The target is a KTSC domain-containing protein from Capnocytophaga.

Target sequence, possibly a single domain of the protein: MNIKEINPNTVVVTTSYVTQNQHPIVSVFYDEDGDLQVFSQEGADMEKVQLITFQQILTIDPSLLTIGNLNKGEQFYRDSPKEQWRKK

Starting nanobody, numbered sequentially along the chain: QVQLVESGGGLVQAGGSLRLSCAASGYIDSVEYIGWFRQAPGKEREGVAAMLILVSSKLYADSVKGRFTISRDKGKNTVYLQMDSLKPEDTATYYCAAVNDLGPDDKYYHWGQGTQVTVSS

Backbone model:
Amino acid sequence: MNIKEINPNTVVVTTSYVTQNQHPIVSVFYDEDGDLQVFSQEGADMEKVQLITFQQILTIDPSLLTIGNLNKGEQFYRDSPKEQWRKK
Amino acid sequence: QVQLVESGGGLVQAGGSLRLSCAASGYIDSVEYIGWFRQAPGKEREGVAAMLILVSSKLYADSVKGRFTISRDKGKNTVYLQMDSLKPEDTATYYCAAVNDLGPDDKYYHWGQGTQVTVSS
């Protein structure tokens, strides 16, 4: 599936590091259950988990669209927002 | 009020396995998150694994990914943590926790009393 095809109202798992602290997004995981997980360098900090829409996450960082195609179970990483996404 | 009861902790040799259980009782209609945290003496509490009920997603700390598996009873009242390939570094008190609201503010956590896991070398 191309990431551009994701419904804007789809719920995305992230953390307050991304939504409140503006830490850059460096990890995107399309999990086996069909949900998108998006994290900063702090990773999946379970005390900071938040659910927002795909539209909201794109407002924060539209460069997520440069991932292109992703399938369930795939994870993409980058060292900084200036780097290309790498599949893990 | 939600009550959480952990069980399944114990002493195990490195490389061994344990299965923790978290039984939730009481008022659970709006629980959005059930998960496992751990705390070793002198260290900060850290999240281990969580199940997000509304979206069915599972989260794992990097240190346990591939070794631990969170799962849920079909009845939705019990969550399990299967811990394989245990290391001495996994030694900690393990707590079950539930959250009613995953919004940006005002999270309300319910905590169990904890179960001890000790991994010997």

All structures and binding effects described here come from computation, and none has been measured.

Q: In the binder's CDR2, V55 rests against target V11, and S56 grazes target D33 and D35. D101, in CDR3, has no lasting contact. What does V55I/S56G/D101R do?

A: The predicted stability of the complex is essentially unchanged, so the starting sequence remains the best design so far. I55 only brushes target V13 and D35, G56 grazes target D33, and R101 finds no steady partner. None of the new residues appears to add a firm contact.

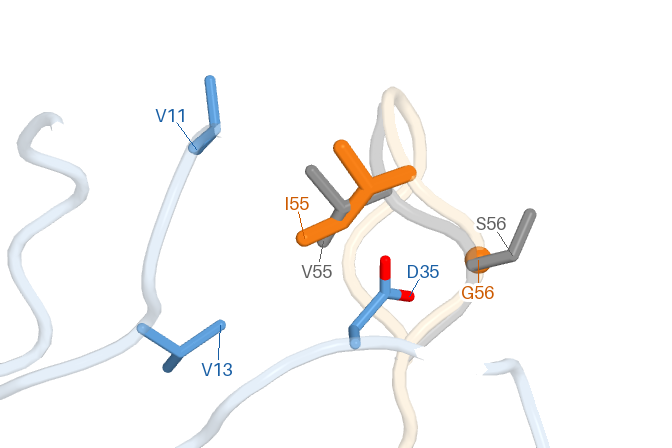
V55I and S56G near target V11, V13 and D35, with old side chains in gray, new ones in orange and target residues in blue. Dashes in these pictures mark polar contacts in a single prediction; a bond that most other predictions lack is treated as absent in the text.

Q: The binder's K107 and Y109 hydrogen-bond to the target backbone at V49 and E47, respectively. Binder P104 lightly touches target Q20 and Q50, and S56 skims the target's aspartates. How does S56A/P104L/K107H/Y109S fare?

A: It is predicted to destabilize the complex and is dropped. The variant cannot be placed reliably on the target, so its contacts are unknown. Histidine and serine are shorter than the residues they replace and may fall short of the target backbone.

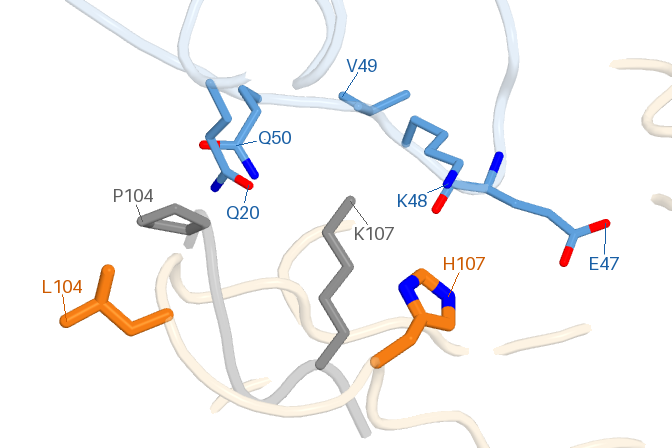
K107H and P104L beside target Q20 and the stretch from E47 to Q50.

Q: Binder Y33 and A50 both sit against target M46, while binder S57 hydrogen-bonds to target D31 and D35. What happens with Y33V/A50F/S57R?

A: A large destabilization is predicted, with no trustworthy binding geometry, and the starting design stays. Arginine can pair with aspartate, but it may be too long for a site that serine already reaches. Shrinking one neighbor of target M46 while enlarging the other could also spoil the fit.

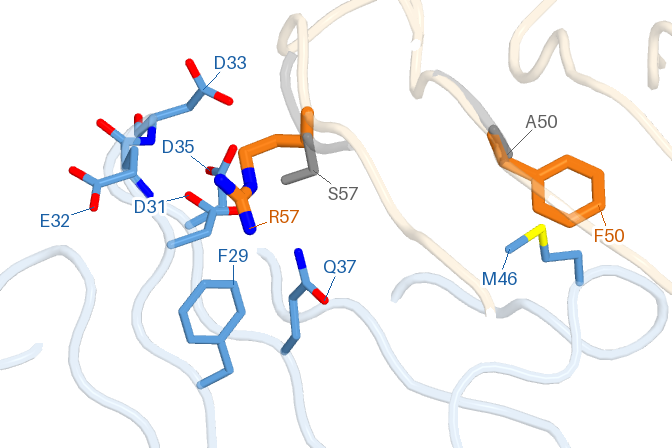
S57R and A50F, overlaid on the earlier design's pose, near target D31, D35 and M46.

Q: Binder L59 nestles against target V13, Q37 and V49, close to where S57 bonds to the target's aspartates. What is the effect of S57D/L59I?

A: The pair is predicted to strongly destabilize the complex and is discarded. No dependable pose emerges. Aspartate at 57 would bring a negative charge up to target D31 and D35, and isoleucine branches closer to the backbone than leucine, so either repulsion or shape could be responsible.

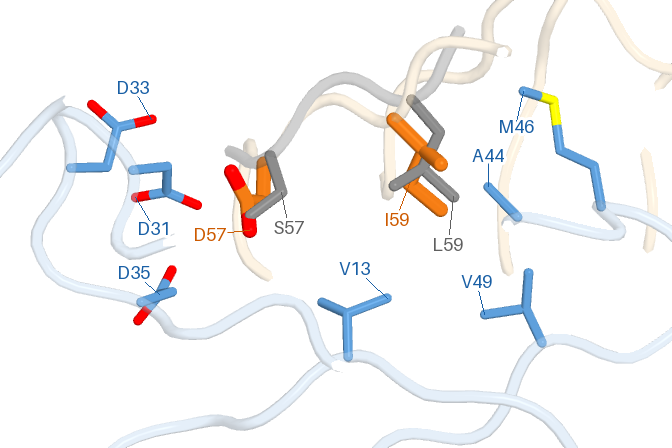
L59I and S57D among target V13, D31, D35 and V49.

Q: Binder L52 lies against target V13 and V49, and K107 bonds to the backbone of target V49. Binder N100 and Y108 have no steady partners. What comes of L52I/N100K/K107Y/Y108E?

A: This round is predicted to destabilize the complex, so nothing is kept. I52 trades its old neighbors for target L51. Y107 retains the backbone bond and adds a hydrogen bond to target Q50, binder Y33 gains contact with target V49, and K100 and E108 stay out of the interface. These contacts do not readily explain the loss.

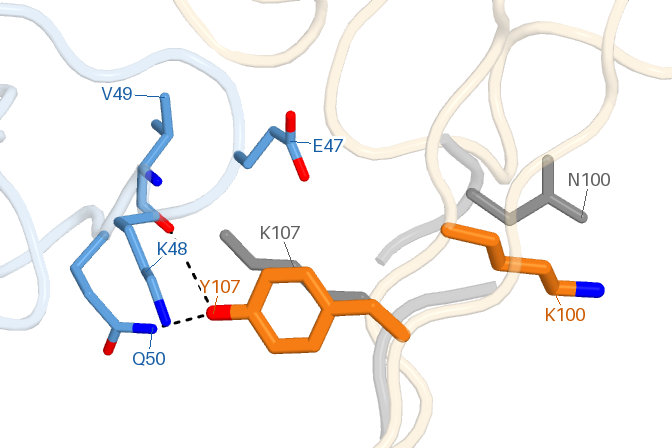
K107Y and N100K, shown with target E47, K48, V49 and Q50.

Q: Binder S56 and S57 face the target's aspartates, and L59 meets target V13, Q37 and V49. Can they take the larger side chains of S56R/S57Y/L59F?

A: The replacements are predicted to destabilize the complex and are set aside. The modelled placement is too uncertain to read contacts from. Crowding is a plausible cause, since bulky groups arrive together where CDR2 already lies close to the target.

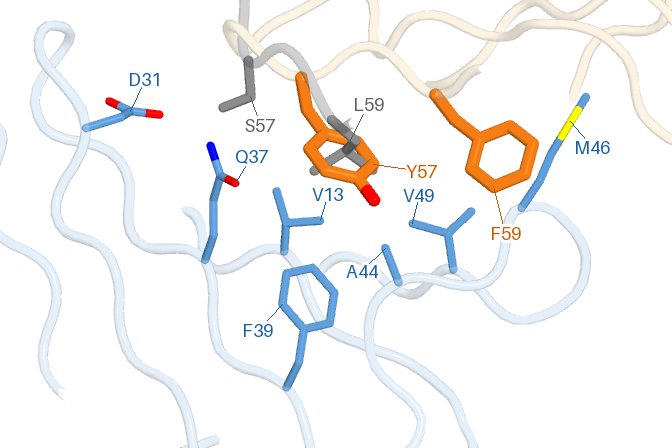
S57Y and L59F near target V13, D31, Q37 and V49.

Q: On the binder, Y33 touches target M46, L52 touches target V13 and V49, V55 touches target V11, and S57 bonds to target D31 and D35. Where does Y33D/L52V/V55F/S57N lead?

A: It leads to a sharp predicted destabilization, without a credible pose, and the starting design stands. Aspartate is a poor partner for methionine's greasy side chain, and the other replacements reshape much of the CDR2 surface. Their separate effects cannot be untangled.

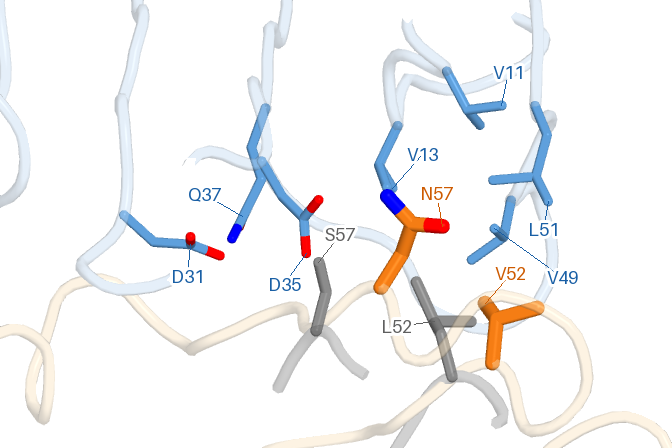
S57N and L52V with target V11, V13, D31, D35 and V49.

Q: Binder G103 just brushes target Q50, and L59 occupies its spot against target V13, Q37 and V49. What if both become tyrosine, in L59Y/G103Y?

A: The complex is predicted to be much less stable, and the variant, which has no reliable placement, is dropped. Tyrosine may not fit the space that leucine fills. Losing glycine could also restrict the shapes available to CDR3.

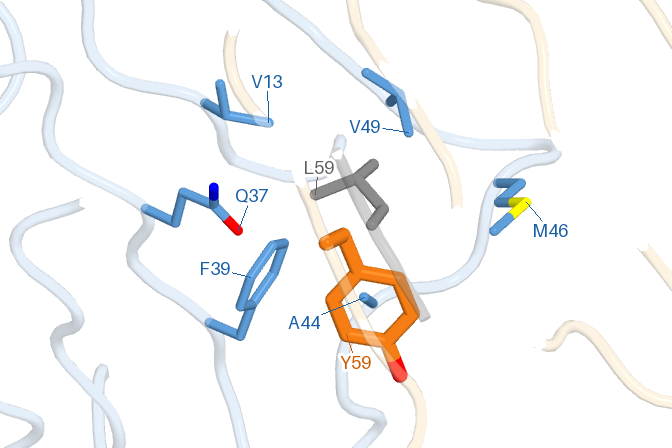
L59Y surrounded by target V13, Q37, F39 and V49.

Q: Binder Y33 covers target M46, S56 and S57 face the target's acidic patch, and L59 contacts target V13, Q37 and V49. How does Y33L/S56R/S57H/L59T compare?

A: It is predicted to destabilize the complex severely and is not kept. Again the binding geometry is unresolved. Threonine offers less nonpolar surface than leucine, and histidine is much bulkier than serine. With larger, smaller and similar-sized residues at 59 all appearing in losing variants, leucine's particular shape may matter.

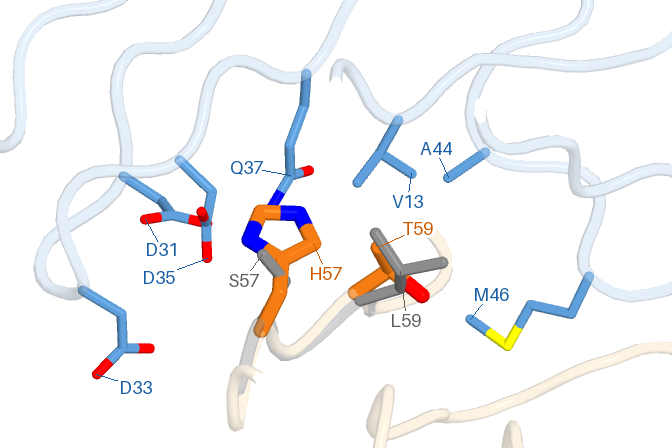
L59T and S57H, superimposed on the earlier design's pose, near target V13, D31, D35 and Q37.

Q: Binder E32, in CDR1, and D101 make no steady target contact. Binder L52 touches target V13 and V49, and V55 touches target V11. What does E32L/L52I/V55I/D101R do?

A: It is predicted to stabilize the complex and becomes the best design so far. L32 and I52 both settle against target L51, which R101 also grazes, and I55 leans on target V11 and D35. Binder S57 swaps its hydrogen bond to target D35 for one to target Q37.

A likely reason is better burial of target L51 by nonpolar side chains. Removing acidic residues may also suit this acidic target. E32L is the only replacement not seen in an earlier round, but the combination is new too, so it cannot take sole credit.

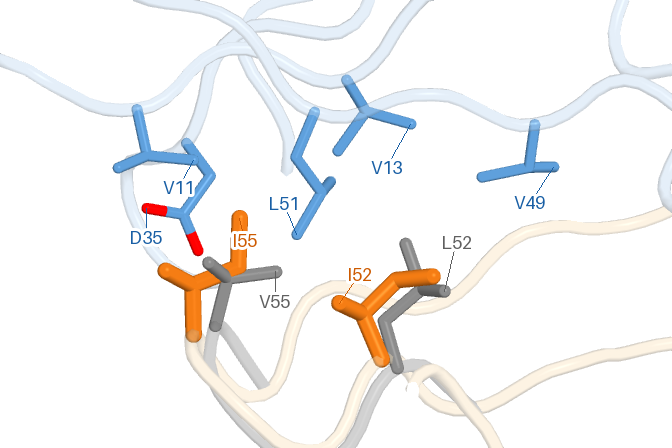
V55I and L52I beside target V11, V13, D35, V49 and L51.

Q: Binder L32 now rests on target L51, P104 skims target Q50, and K107 bonds to the backbone of target V49. What follows from L32V/P104N/K107G?

A: Destabilization is predicted, so the round 10 design stays. V32 and G107 have no lasting contacts, and binder L54 loses its hold on target L51. N104 makes a backbone hydrogen bond with target Q20, binder Y33 and L102 gain target V49, and binder F37 gains target M46. Those additions apparently cannot make up for uncovering L51 and losing the bond from 107.

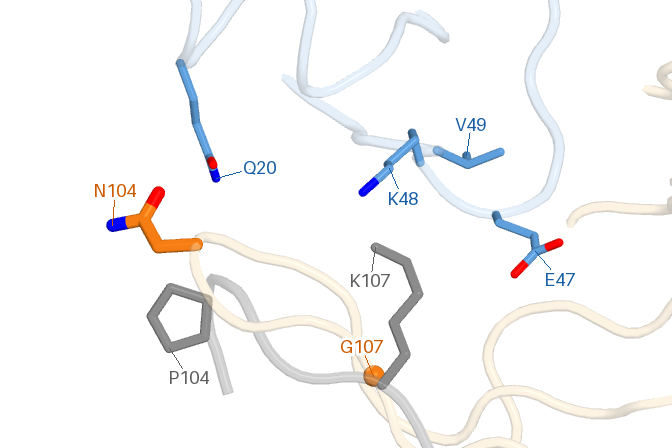
P104N and K107G with target Q20, E47, K48 and V49.

Q: Binder S30 and D106 have no steady target partners, while L32 contacts target L51 and K107 bonds to the backbone of target V49. How does S30D/L32W/D106E/K107Y turn out?

A: It is predicted to destabilize the complex and is left behind. W32 still touches target L51, Y107 keeps the backbone bond, and D30 and E106 find no partners. Binder I52 gains target V13, and S57 switches from target Q37 back to D35. Binder L54 again loses target L51, hinting that tryptophan, like valine, fits this cluster less well than leucine.

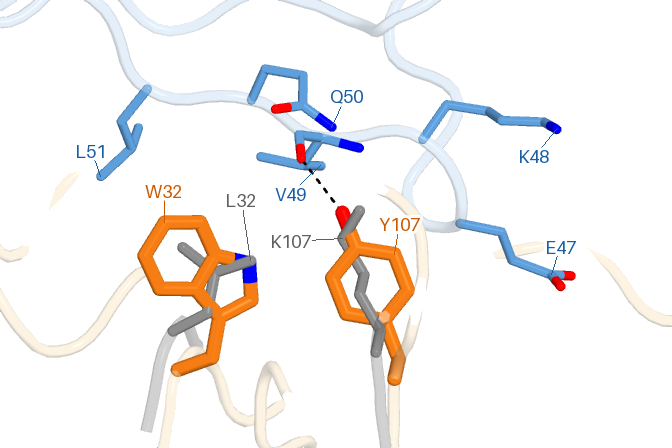
K107Y and L32W along the target segment from E47 to L51.

Q: Binder V31 makes no lasting contact, S56 grazes target D33 and D35, and K107 has its bond to the backbone of target V49. What about V31S/S56G/K107Y?

A: This combination is predicted to stabilize the complex and takes over as the best design so far. Y107 hydrogen-bonds to the backbone of target K48 and V49 and also lies against both residues. S31 has no steady partner, and G56 only brushes target D33. Binder L32 and Y33 gain target V49, while S57 bonds to target D35 in place of Q37.

Tyrosine's ring and hydroxyl plausibly let it pack and bond at once. However, K107Y also appears in the losses of rounds 5 and 12, where that packing is absent, so any benefit seems to depend on its surroundings.

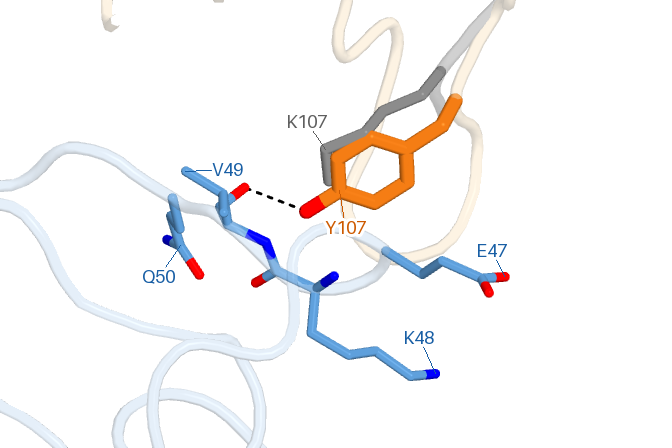
K107Y next to target E47, K48, V49 and Q50.

Q: Binder L32 touches target V49 and L51. Binder Y33 rests against target M46 and V49 and bonds to the M46 backbone. Binder G56 grazes target D33, and Y109 grazes target M46 and E47. What does L32Y/Y33E/G56R/Y109I bring?

A: It is predicted to greatly destabilize the complex, leaving the round 13 design in place. Y32 loses steady contact, E33 only brushes target M46 and V49, and R56 merely skims the target's aspartates. Binder L59 loses target V49, and R101 loses a hydrogen bond to target Q20. Binder S57 touches target D35 but bonds to Q37 instead.

New packing of I109 against target E47 and binder F37 against target M46 does not compensate. The likeliest cost is the loss of CDR1's nonpolar cover over the target.

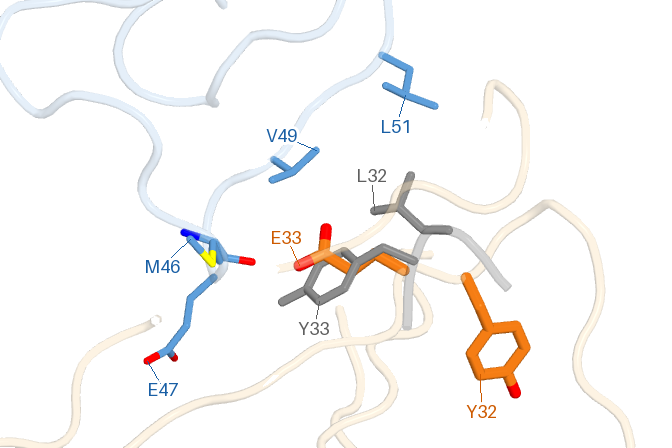
Y33E and L32Y facing target M46, E47, V49 and L51.

Q: Binder L54 contacts target L51, and L59 contacts target V13, Q37 and V49. Binder R101 now bonds to target Q20 and lies against Q50. What is the result of L54G/L59E/R101Y?

A: The prediction is a major destabilization with no well-defined pose, and the variant is discarded. Glycine removes a nonpolar side chain, glutamate would put a charge against the target's valines, and tyrosine may not reproduce arginine's bond. Any of these could contribute.

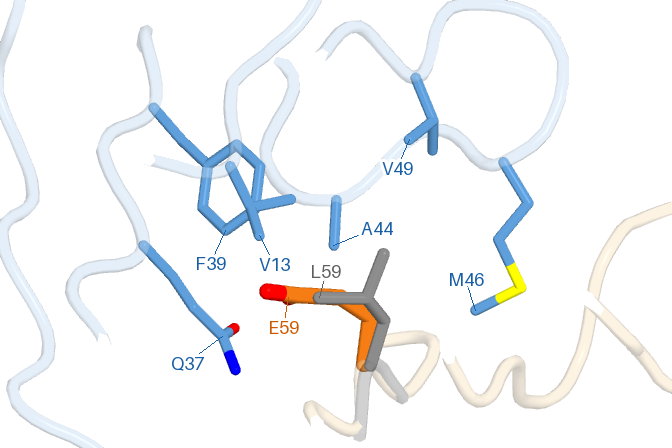
L59E, placed on the earlier design's pose, among target V13, Q37, F39 and V49.

Q: Neither S30 nor N100 of the binder is in steady contact with the target. Does S30D/N100K make a difference?

A: The pair is predicted to stabilize the complex and is carried forward as the best design so far. Neither new residue gains a steady target partner, so contacts do not explain the result. An indirect effect on the shapes of CDR1 and CDR3 is possible. Each replacement appeared earlier in a losing combination, which shows how little a group's outcome says about one member.

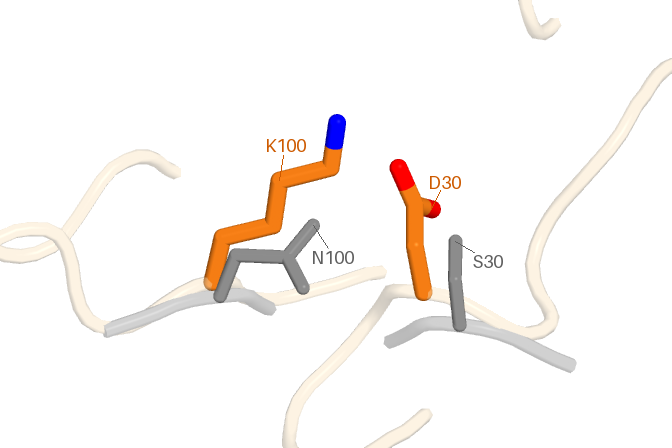
S30D and N100K on the binder, with no target residue close enough to be drawn.

Q: Binder L32 touches target V49 and L51, I52 touches target L51, S57 bonds to target D31, and L59 meets target V13, Q37 and V49. How does L32I/I52Y/S57P/L59F fare?

A: It is predicted to destabilize the complex heavily and is not adopted. No convincing pose is found. Proline removes serine's hydroxyl and constrains the backbone, while the aromatic rings may crowd sites that suit aliphatic side chains.

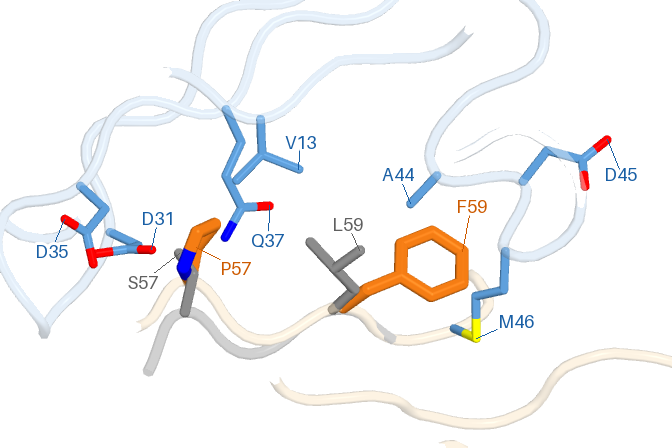
L59F and S57P, overlaid on the earlier design's pose, near target V13, D31, D35 and Q37.

The best design overall comes from round 16 and carries S30D/V31S/E32L/L52I/V55I/S56G/N100K/D101R/K107Y. It is predicted to form a far more stable complex than the starting nanobody, and its interface is modelled with confidence.

Final sequence: QVQLVESGGGLVQAGGSLRLSCAASGYIDDSLYIGWFRQAPGKEREGVAAMIILIGSKLYADSVKGRFTISRDKGKNTVYLQMDSLKPEDTATYYCAAVKRLGPDDYYYHWGQGTQVTVSS

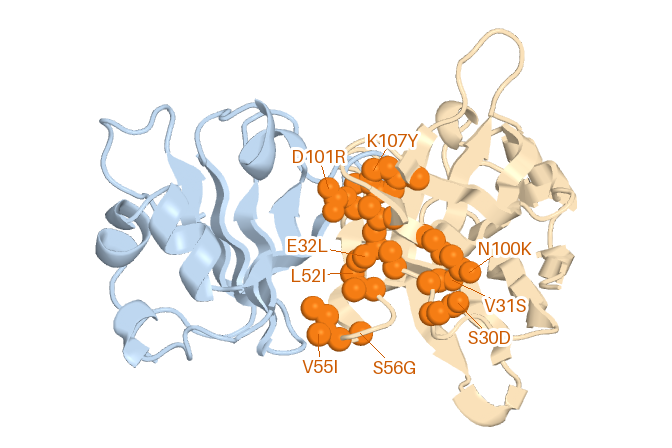
The whole final complex, with the target in pale blue, the binder in pale orange and side chains that differ from the start as orange spheres.

The predictions favor a binder that covers the target's nonpolar strand residues with medium-sized aliphatic side chains. Binder L32, I52 and L54 gather around target L51, I55 meets target V11, and L59 sits against target V13, Q37 and V49. Along the target's M46 to V49 segment, they favor tyrosines at binder 33 and, in the right surroundings, 107, each combining packing with backbone hydrogen bonding. The small binder A50 also rests against target M46.

The modelled polar contacts call for a small hydrogen-bond donor, binder S57, at target D31. Binder K58 forms a salt bridge with target D33 and a backbone hydrogen bond with target Q37, and binder R101 and D105 bond to target Q20.

The predictions argue against replacing binder Y33, S57 or L59, and against moving away from leucine at 32. Every variant that does so loses, although always with other replacements alongside. They also disfavor charged side chains against the target's nonpolar patch and extra bulk at binder 57, even when a positive charge looks like a natural match for the target's aspartates.